Interviewer: The surface this nanobody covers on 1,4-alpha-glucan branching enzyme is mostly beta strand, with hydrophobic side chains among charged ones and loops at the edges.

The target sequence is MSSSDTTNDHGTIQKWAEARDGRPSVVRTGGKGGVLRIDFGEKEADFEEVSWEEFFKIFEENKLSFLYQDKTKDGKTSRFNKFVERE

The starting binder is DVQLVESGGGLVQPGGSLRLSCAASGFTFSDADMGWFRQAPGKEREFIGAIDSDGDISWYAYSEKGRFTISRDNSKNTLYLQMNSLRPEDTAVYYCAALRSNVFSRRFIDYWGQGTLVTVSS

Structure prediction before any mutation:
């Protein structure tokens, strides 16, 4: 599958991430309030796990949308995600 | 020193096509998501579309779906925008953008190009 989908629904985002063992995270920056990430493992020392409540507060404050893919073109579970400007 | 240099802009008739290029230097191009924004006179800069660092997945603003195609060539450190079926409302300055984080939004873009003007007019 080469297509992706976009959502603003908090429940959909949380369900998508948790189904893939993803955790809500931020990378703290000086003056931007943090960059949202979904953490699928312990590879990044600068990821700070936060609650879903804090995650979605940042999501709404920055007027983001969640771009995600359910399955790769090979039919495997995809972890592709981005946060994009809300249209 | 990071540079993004757009080229290929110009005057084109309605219904025409145009291909923009963006030459990148000063960073590891293959590590960055890349994208295109545009700004029409008196308007805010708006998202057109983007492509991930490997070139596997692209995504577009809904209004541009089907007319514009983004591609990249990591061996040449170059991003492309193919625009077809151009309309007068596509007249704008087109900007190349680079992002190393996961948040592809104007506020979080790491690097911007200088822009190239596209004018769609008879």
């Amino acid at each position: 599958m080469s297509s992706s989908d976009t959502t603003n629904d908090h429940g959909t985002i949380q369900k998508w991430a948790e189904a893939r063992d993803g955790r809500p995270s931020v990378v703290r920056t000086g003056g931007k309030g943090g960059v949202l990430r979904i953490d699928f493992g312990e590879k990044e020392a600068d990821f700070e796990e936060v609650s879903w409540e804090e995650f979605f507060k940042i999501f709404e404050e920055n007027k983001l949308s969640f771009l995600y893919q359910d399955k790769t073109k090979d039919g495997k579970t995809s972890r592709f995600n981005k946060f994009v400007e809300r249209e | 020193d990071v540079q993004l240099v757009e080229s290929g802009g110009g005057l084109v008739q309605p219904g025409g096509s145009l291909r923009l290029s963006c030459a990148a230097s000063g960073f590891t191009f293959s590590d960055a998501d890349m994208g295109w924004f545009r700004q029409a006179p008196g308007k805010e800069r708006e998202f057109i579309g983007a492509i991930d660092s490997d070139g596997d997945i692209s995504w577009y603003a809904y209004s541009e779906k089907g007319r514009f195609t983004i591609s990249r060539d990591n061996s040449k450190n170059t991003l492309y925008l193919q625009m077809n079926s151009l309309r007068p409302e596509d007249t704008a300055v087109y900007y190349c953008a680079a992002l190393r984080s996961n948040v592809f939004s104007r506020r979080f873009i790491d690097y911007w190009g200088q822009g190239t003007l596209v004018t769609v007019s008879s």

How do they meet?

Designer: All structures and effects here come from computation, not experiment. Numbering is sequential along each chain, with no antibody scheme. The binder's CDR3 pairs its backbone with the target strand at F83 and E85, while CDR2 covers target L67, F80, K82 and V84.

Interviewer: What does a binder mutant with N102H, F104L and R106K do?

Designer: It scores far below the starting design, our baseline. Binder N102 normally hydrogen-bonds to target N81 and F83, F104 pairs with the strand, and R106 forms a salt bridge with target E85. The mutant has no reliable placement, and no single substitution can be blamed.

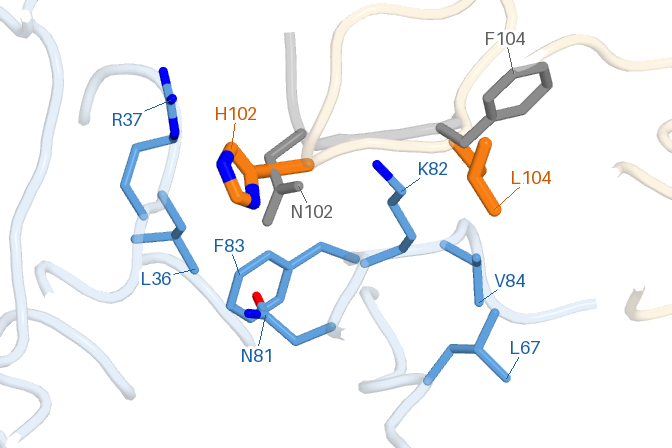
N102H and F104L near target N81, K82 and F83, with old side chains gray, new ones orange and target residues blue. Each close-up shows one of several predicted models, with close polar atoms joined by dashes; the description keeps to bonds found in a majority of the models.

Interviewer: And S58A, in CDR2?

Designer: It is predicted to be neutral. Neither side chain keeps a contact with the target, and the serine stays.

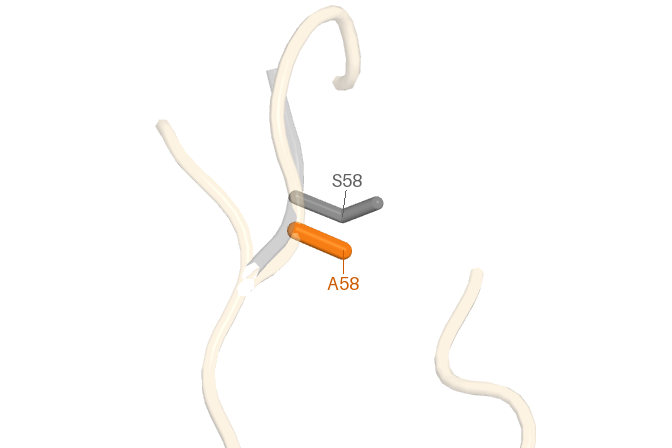
S58A, with no target residue close enough to draw.

Interviewer: How about V103T, in CDR3?

Designer: It scores level with the baseline and is not kept. Threonine retains valine's packing against target L64 and F83 but loses V35. Its similar size and branching may explain why the hydroxyl is tolerated.

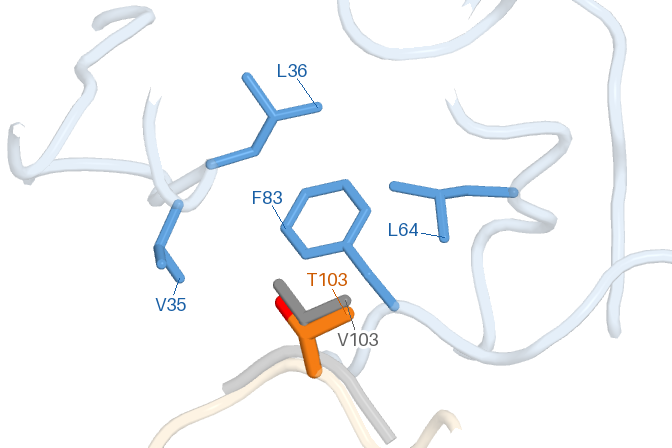
V103T beside target V35, L64 and F83.

Interviewer: What about D33W, W59V and R106H together?

Designer: The combination is computed to be neutral, so the baseline stands. In CDR1, W33 trades a salt bridge with target K82 for packing on F80 and K82. Binder V59 touches target L67 and F80 but gives up K82 and V84, which binder F104 now contacts, with binder F47 also reaching V84. H106 hydrogen-bonds to target E85 in place of a salt bridge. Gains may offset losses.

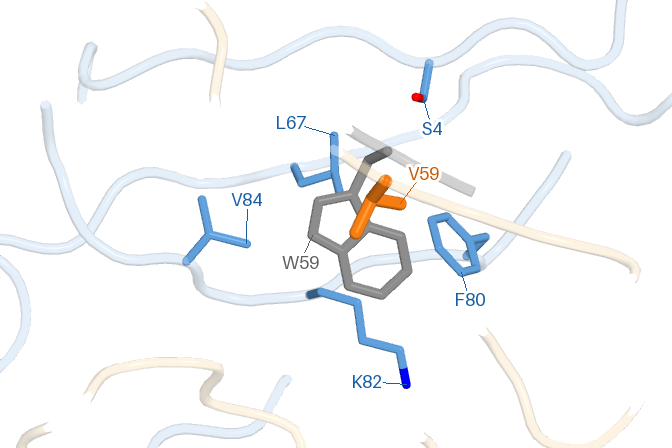
W59V among target L67, F80, K82 and V84.

Interviewer: How does S105A fare?

Designer: It is predicted to be beneficial and becomes the baseline. Both side chains rest against target E85, so the contacts don't explain the gain. Possibly a small methyl group is easier to bury there than a hydroxyl.

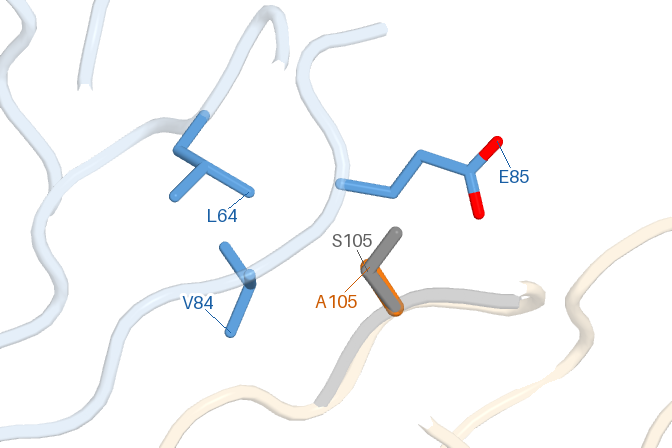
S105A near target L64, V84 and E85.

Interviewer: What happens with D52Y, in CDR2?

Designer: That mutant is far inferior by the score. Aspartate only grazes target F80, whereas tyrosine lies against L67, F80 and K82. Binder W59 loses its contact with K82, however, so the two rings may compete for space in this background.

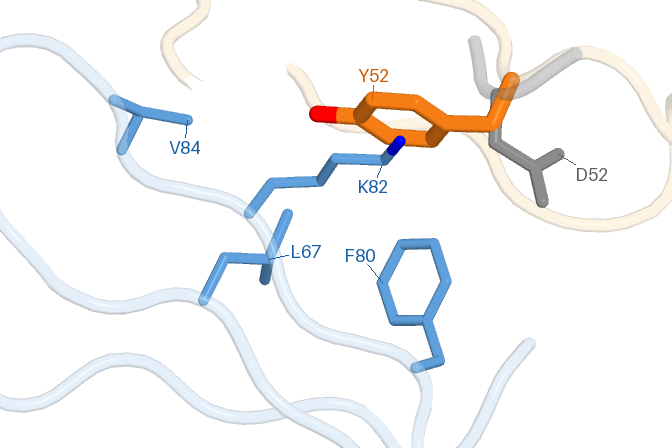
D52Y facing target L67, F80 and K82.

Interviewer: And I57L with N102D and A105K?

Designer: They are computed to be strongly unfavorable, with no dependable bound structure. In the baseline, I57 touches target F80, A105 touches target E85, and N102 bonds to target N81. Aspartate lacks asparagine's side-chain hydrogen-bond donor, which could matter, but the effects cannot be separated.

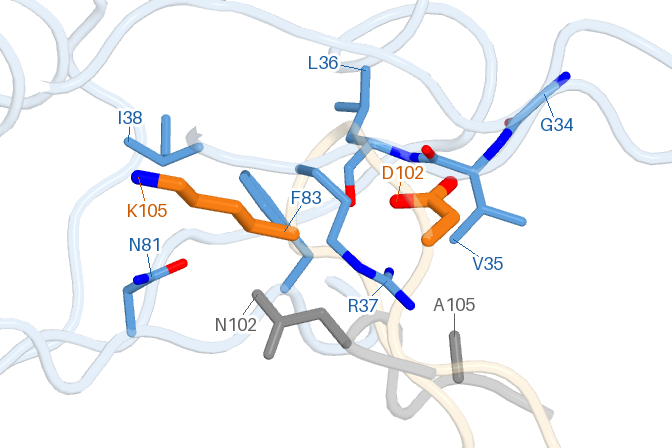
N102D and A105K laid onto the earlier design's pose, near target R37, N81 and F83.

Interviewer: What does F104N do alone?

Designer: It scores far below the baseline, and the binder's position becomes uncertain. F104 shares a backbone hydrogen bond with target F83, which asparagine could also make. I infer that the ring helps shape or seat CDR3.

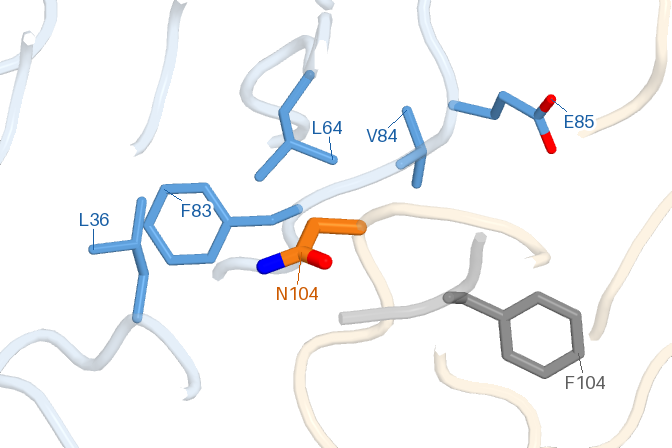
F104N laid onto the earlier design's pose, beside target F83, V84 and E85.

Interviewer: How about S58T, R100L and A105S?

Designer: Together they are neutral by the score, and none is kept. Binder position 58 still has no lasting contact, L100 loses arginine's faint touch on target R37, and S105 meets target E85 as alanine does. The other substitutions may mask the cost of restoring serine.

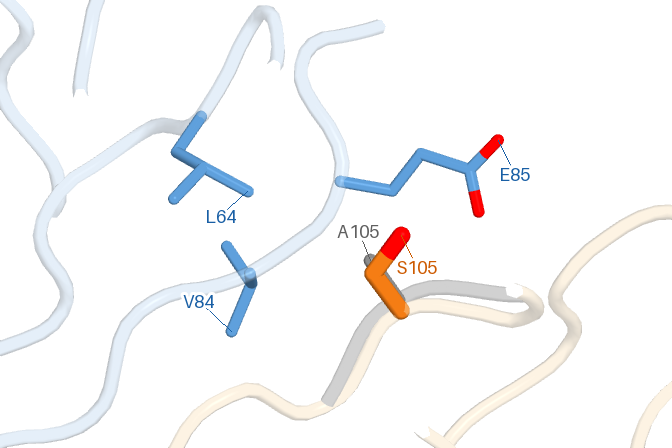
A105S near target L64, V84 and E85.

Interviewer: And S58A on the present baseline?

Designer: Again it is predicted to be neutral. Alanine now touches target M1, at the chain's end, without evident benefit, so serine remains.

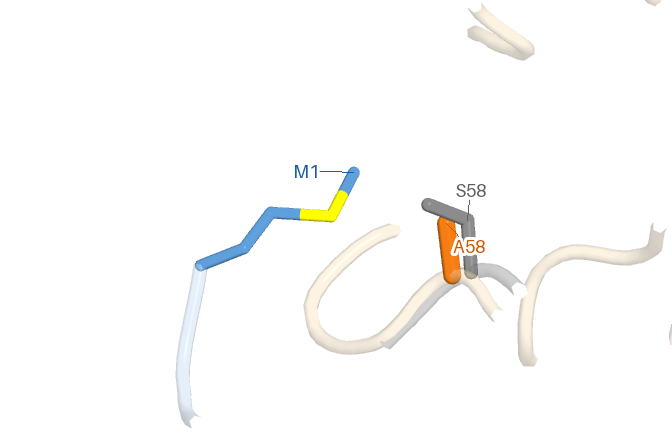
S58A beside target M1.

Interviewer: What comes of N102K?

Designer: It is predicted to be highly deleterious. Lysine keeps the packing on target R37 and the backbone bond to F83, but loses both hydrogen bonds to N81 and puts a positive charge near K82. Binder R106 also loses its backbone bond to target E85. Repulsion and lost bonds probably both contribute.

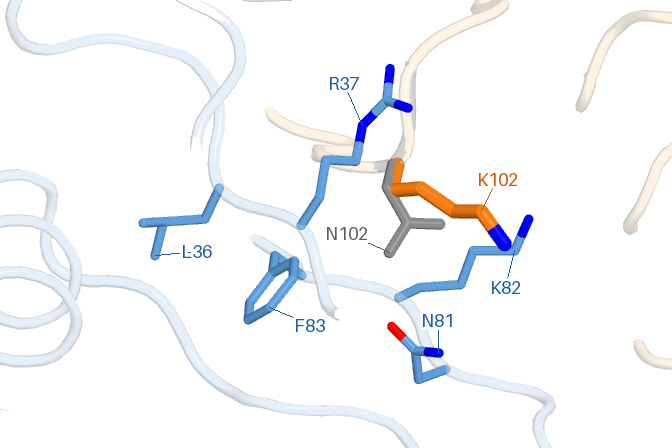
N102K among target R37, N81, K82 and F83.

Interviewer: And V103Y?

Designer: By the score it is much inferior. Tyrosine keeps valine's contacts and adds packing and a hydrogen bond with target L36. Next door, binder N102 gains a bond to target R37 but loses the one to the N81 backbone, suggesting that the ring disturbs the loop's fit.

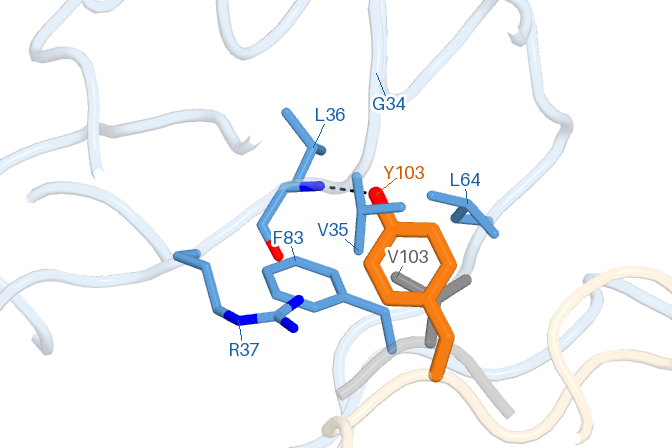
V103Y against target V35, L36, L64 and F83.

Interviewer: What about V103I?

Designer: It scores below the baseline, though less severely. Isoleucine touches the same target V35, L64 and F83, so the contacts offer no explanation. Even one extra carbon may crowd this site.

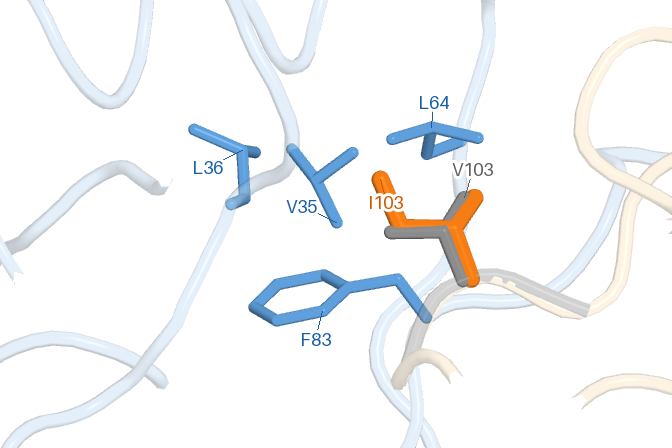
V103I beside target V35, L64 and F83.

Interviewer: How do N102P, V103L and F104L fare together?

Designer: They are computed to be very unfavorable, and no trustworthy complex emerges. All three original residues contact target F83. Proline lacks both a backbone NH and asparagine's amide, so it plausibly disrupts the hydrogen bonding, though either leucine could contribute.

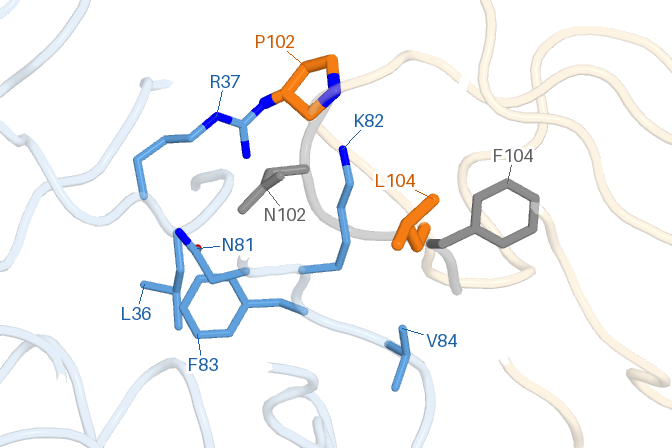
N102P and F104L near target N81, K82 and F83.

Interviewer: What does W59V do by itself?

Designer: It scores far below the baseline. Tryptophan spans target L67, F80, K82 and V84, and with the much smaller valine the binder cannot be placed reliably. The earlier neutral mutant containing V59 also had W33, which may have supplied replacement packing.

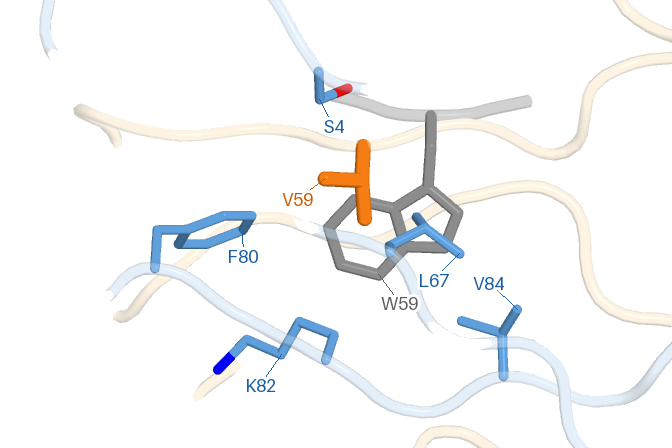
W59V facing target L67, F80, K82 and V84.

Interviewer: And D52Y combined with L99V and R100F?

Designer: This mutant is superior by the score and becomes the baseline. Y52 again covers target L67, F80 and K82, while binder W59 again loses K82, now touching target T6. Neither V99 nor F100 holds a target contact, so the contacts don't account for the reversal from D52Y alone. These CDR3 substitutions might reshape the binder to accommodate tyrosine, but the credit belongs to the set.

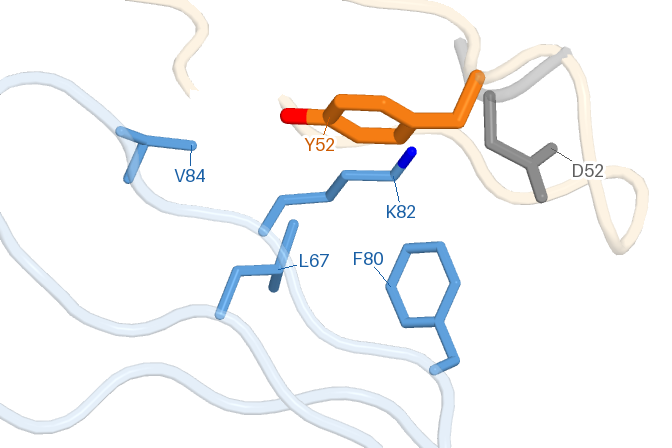
D52Y beside target L67, F80 and K82.

Interviewer: What about D33E, S101E and R106H?

Designer: They are predicted to be strongly deleterious, leaving the binding mode unresolved. Binder D33 and R106 form salt bridges with target K82 and E85 in the baseline, and S101 skims target V35. Altering both bridges while adding a charge may be too much at once.

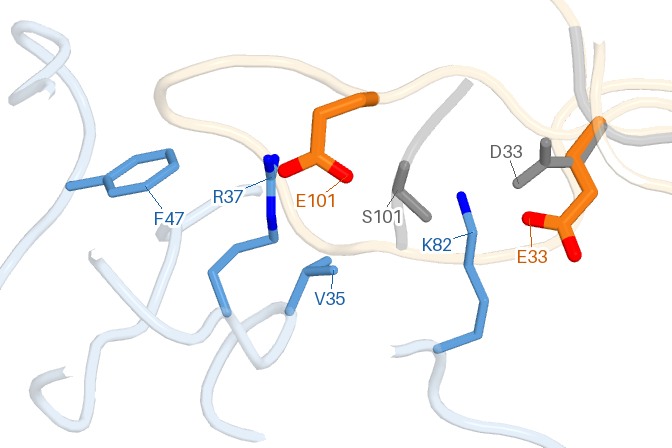
S101E and D33E laid onto the earlier design's pose, near target V35, R37 and K82.

Interviewer: How does D54G, in CDR2, come out?

Designer: It is computed to be favorable and is carried forward. Glycine gives up aspartate's packing on target F80 and its salt bridge with K82. Binder W59 leaves target T6 and regains K82 and V84, binder F108 picks up target K32, and Y52 loses target L67. Glycine's flexibility may let the neighboring rings settle better.

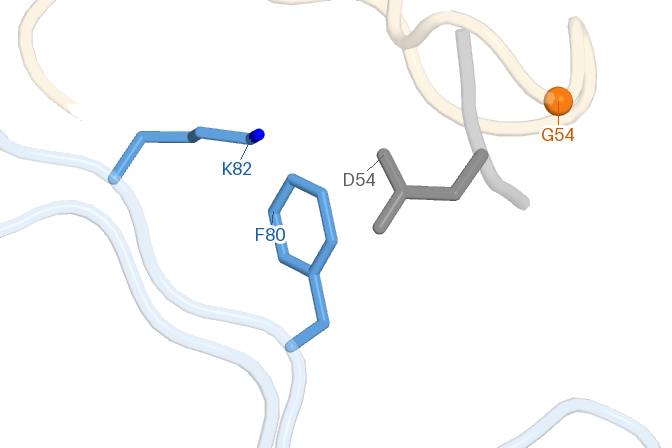
D54G near target F80 and K82.

Interviewer: And S101M, A105Y and F108W?

Designer: That mutant is far inferior by the score and has no convincing docked arrangement. In the baseline, S101 brushes target V35, A105 meets target E85, and F108 lies on target K32, V35 and N62. Each substitution adds bulk, so crowding is a reasonable guess.

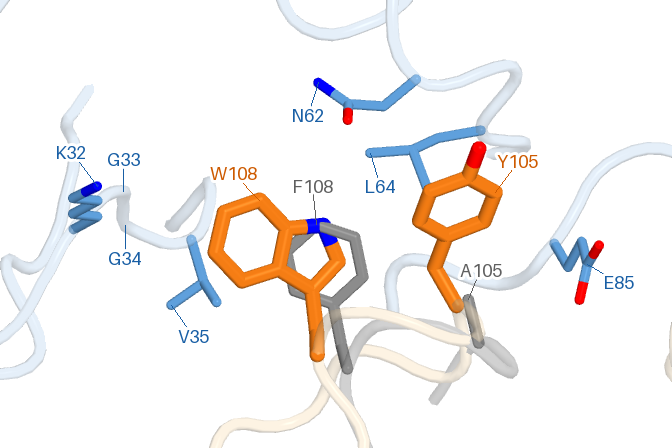
F108W and A105Y near target K32, V35, N62 and E85.

Interviewer: Which design is best overall?

Designer: The one carrying D52Y, D54G, L99V, R100F and S105A. It scores far above the start, and its interface is predicted with confidence.

Its sequence is DVQLVESGGGLVQPGGSLRLSCAASGFTFSDADMGWFRQAPGKEREFIGAIYSGGDISWYAYSEKGRFTISRDNSKNTLYLQMNSLRPEDTAVYYCAAVFSNVFARRFIDYWGQGTLVTVSS

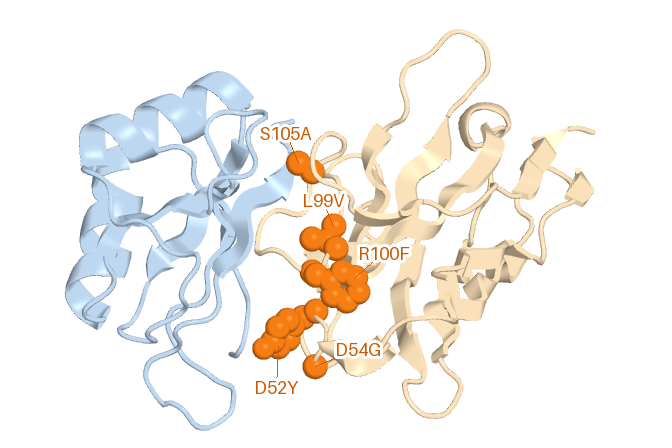
The final complex, with the target pale blue, the binder pale orange and side chains that differ from the start as orange spheres.

Interviewer: So what does this target want from a binder?

Designer: The predictions favor a CDR3 fitted closely to the target strand from N81 to E85. That means asparagine at binder position 102 for hydrogen bonds, a small branched valine or threonine at 103, phenylalanine at 104 and alanine at 105, with F108 packing nearby. Binder D33 and R106 supply salt bridges, although one neutral combination replaces both.

Over target L67, F80, K82 and V84, they favor broad aromatic cover from binder W59, with I57 alongside and glycine at 54. Y52 is favored only in company with V99 and F100. They disfavor lysine at 102 beside target K82, extra bulk at 103, asparagine at 104, and shrinking W59 without other packing to replace it.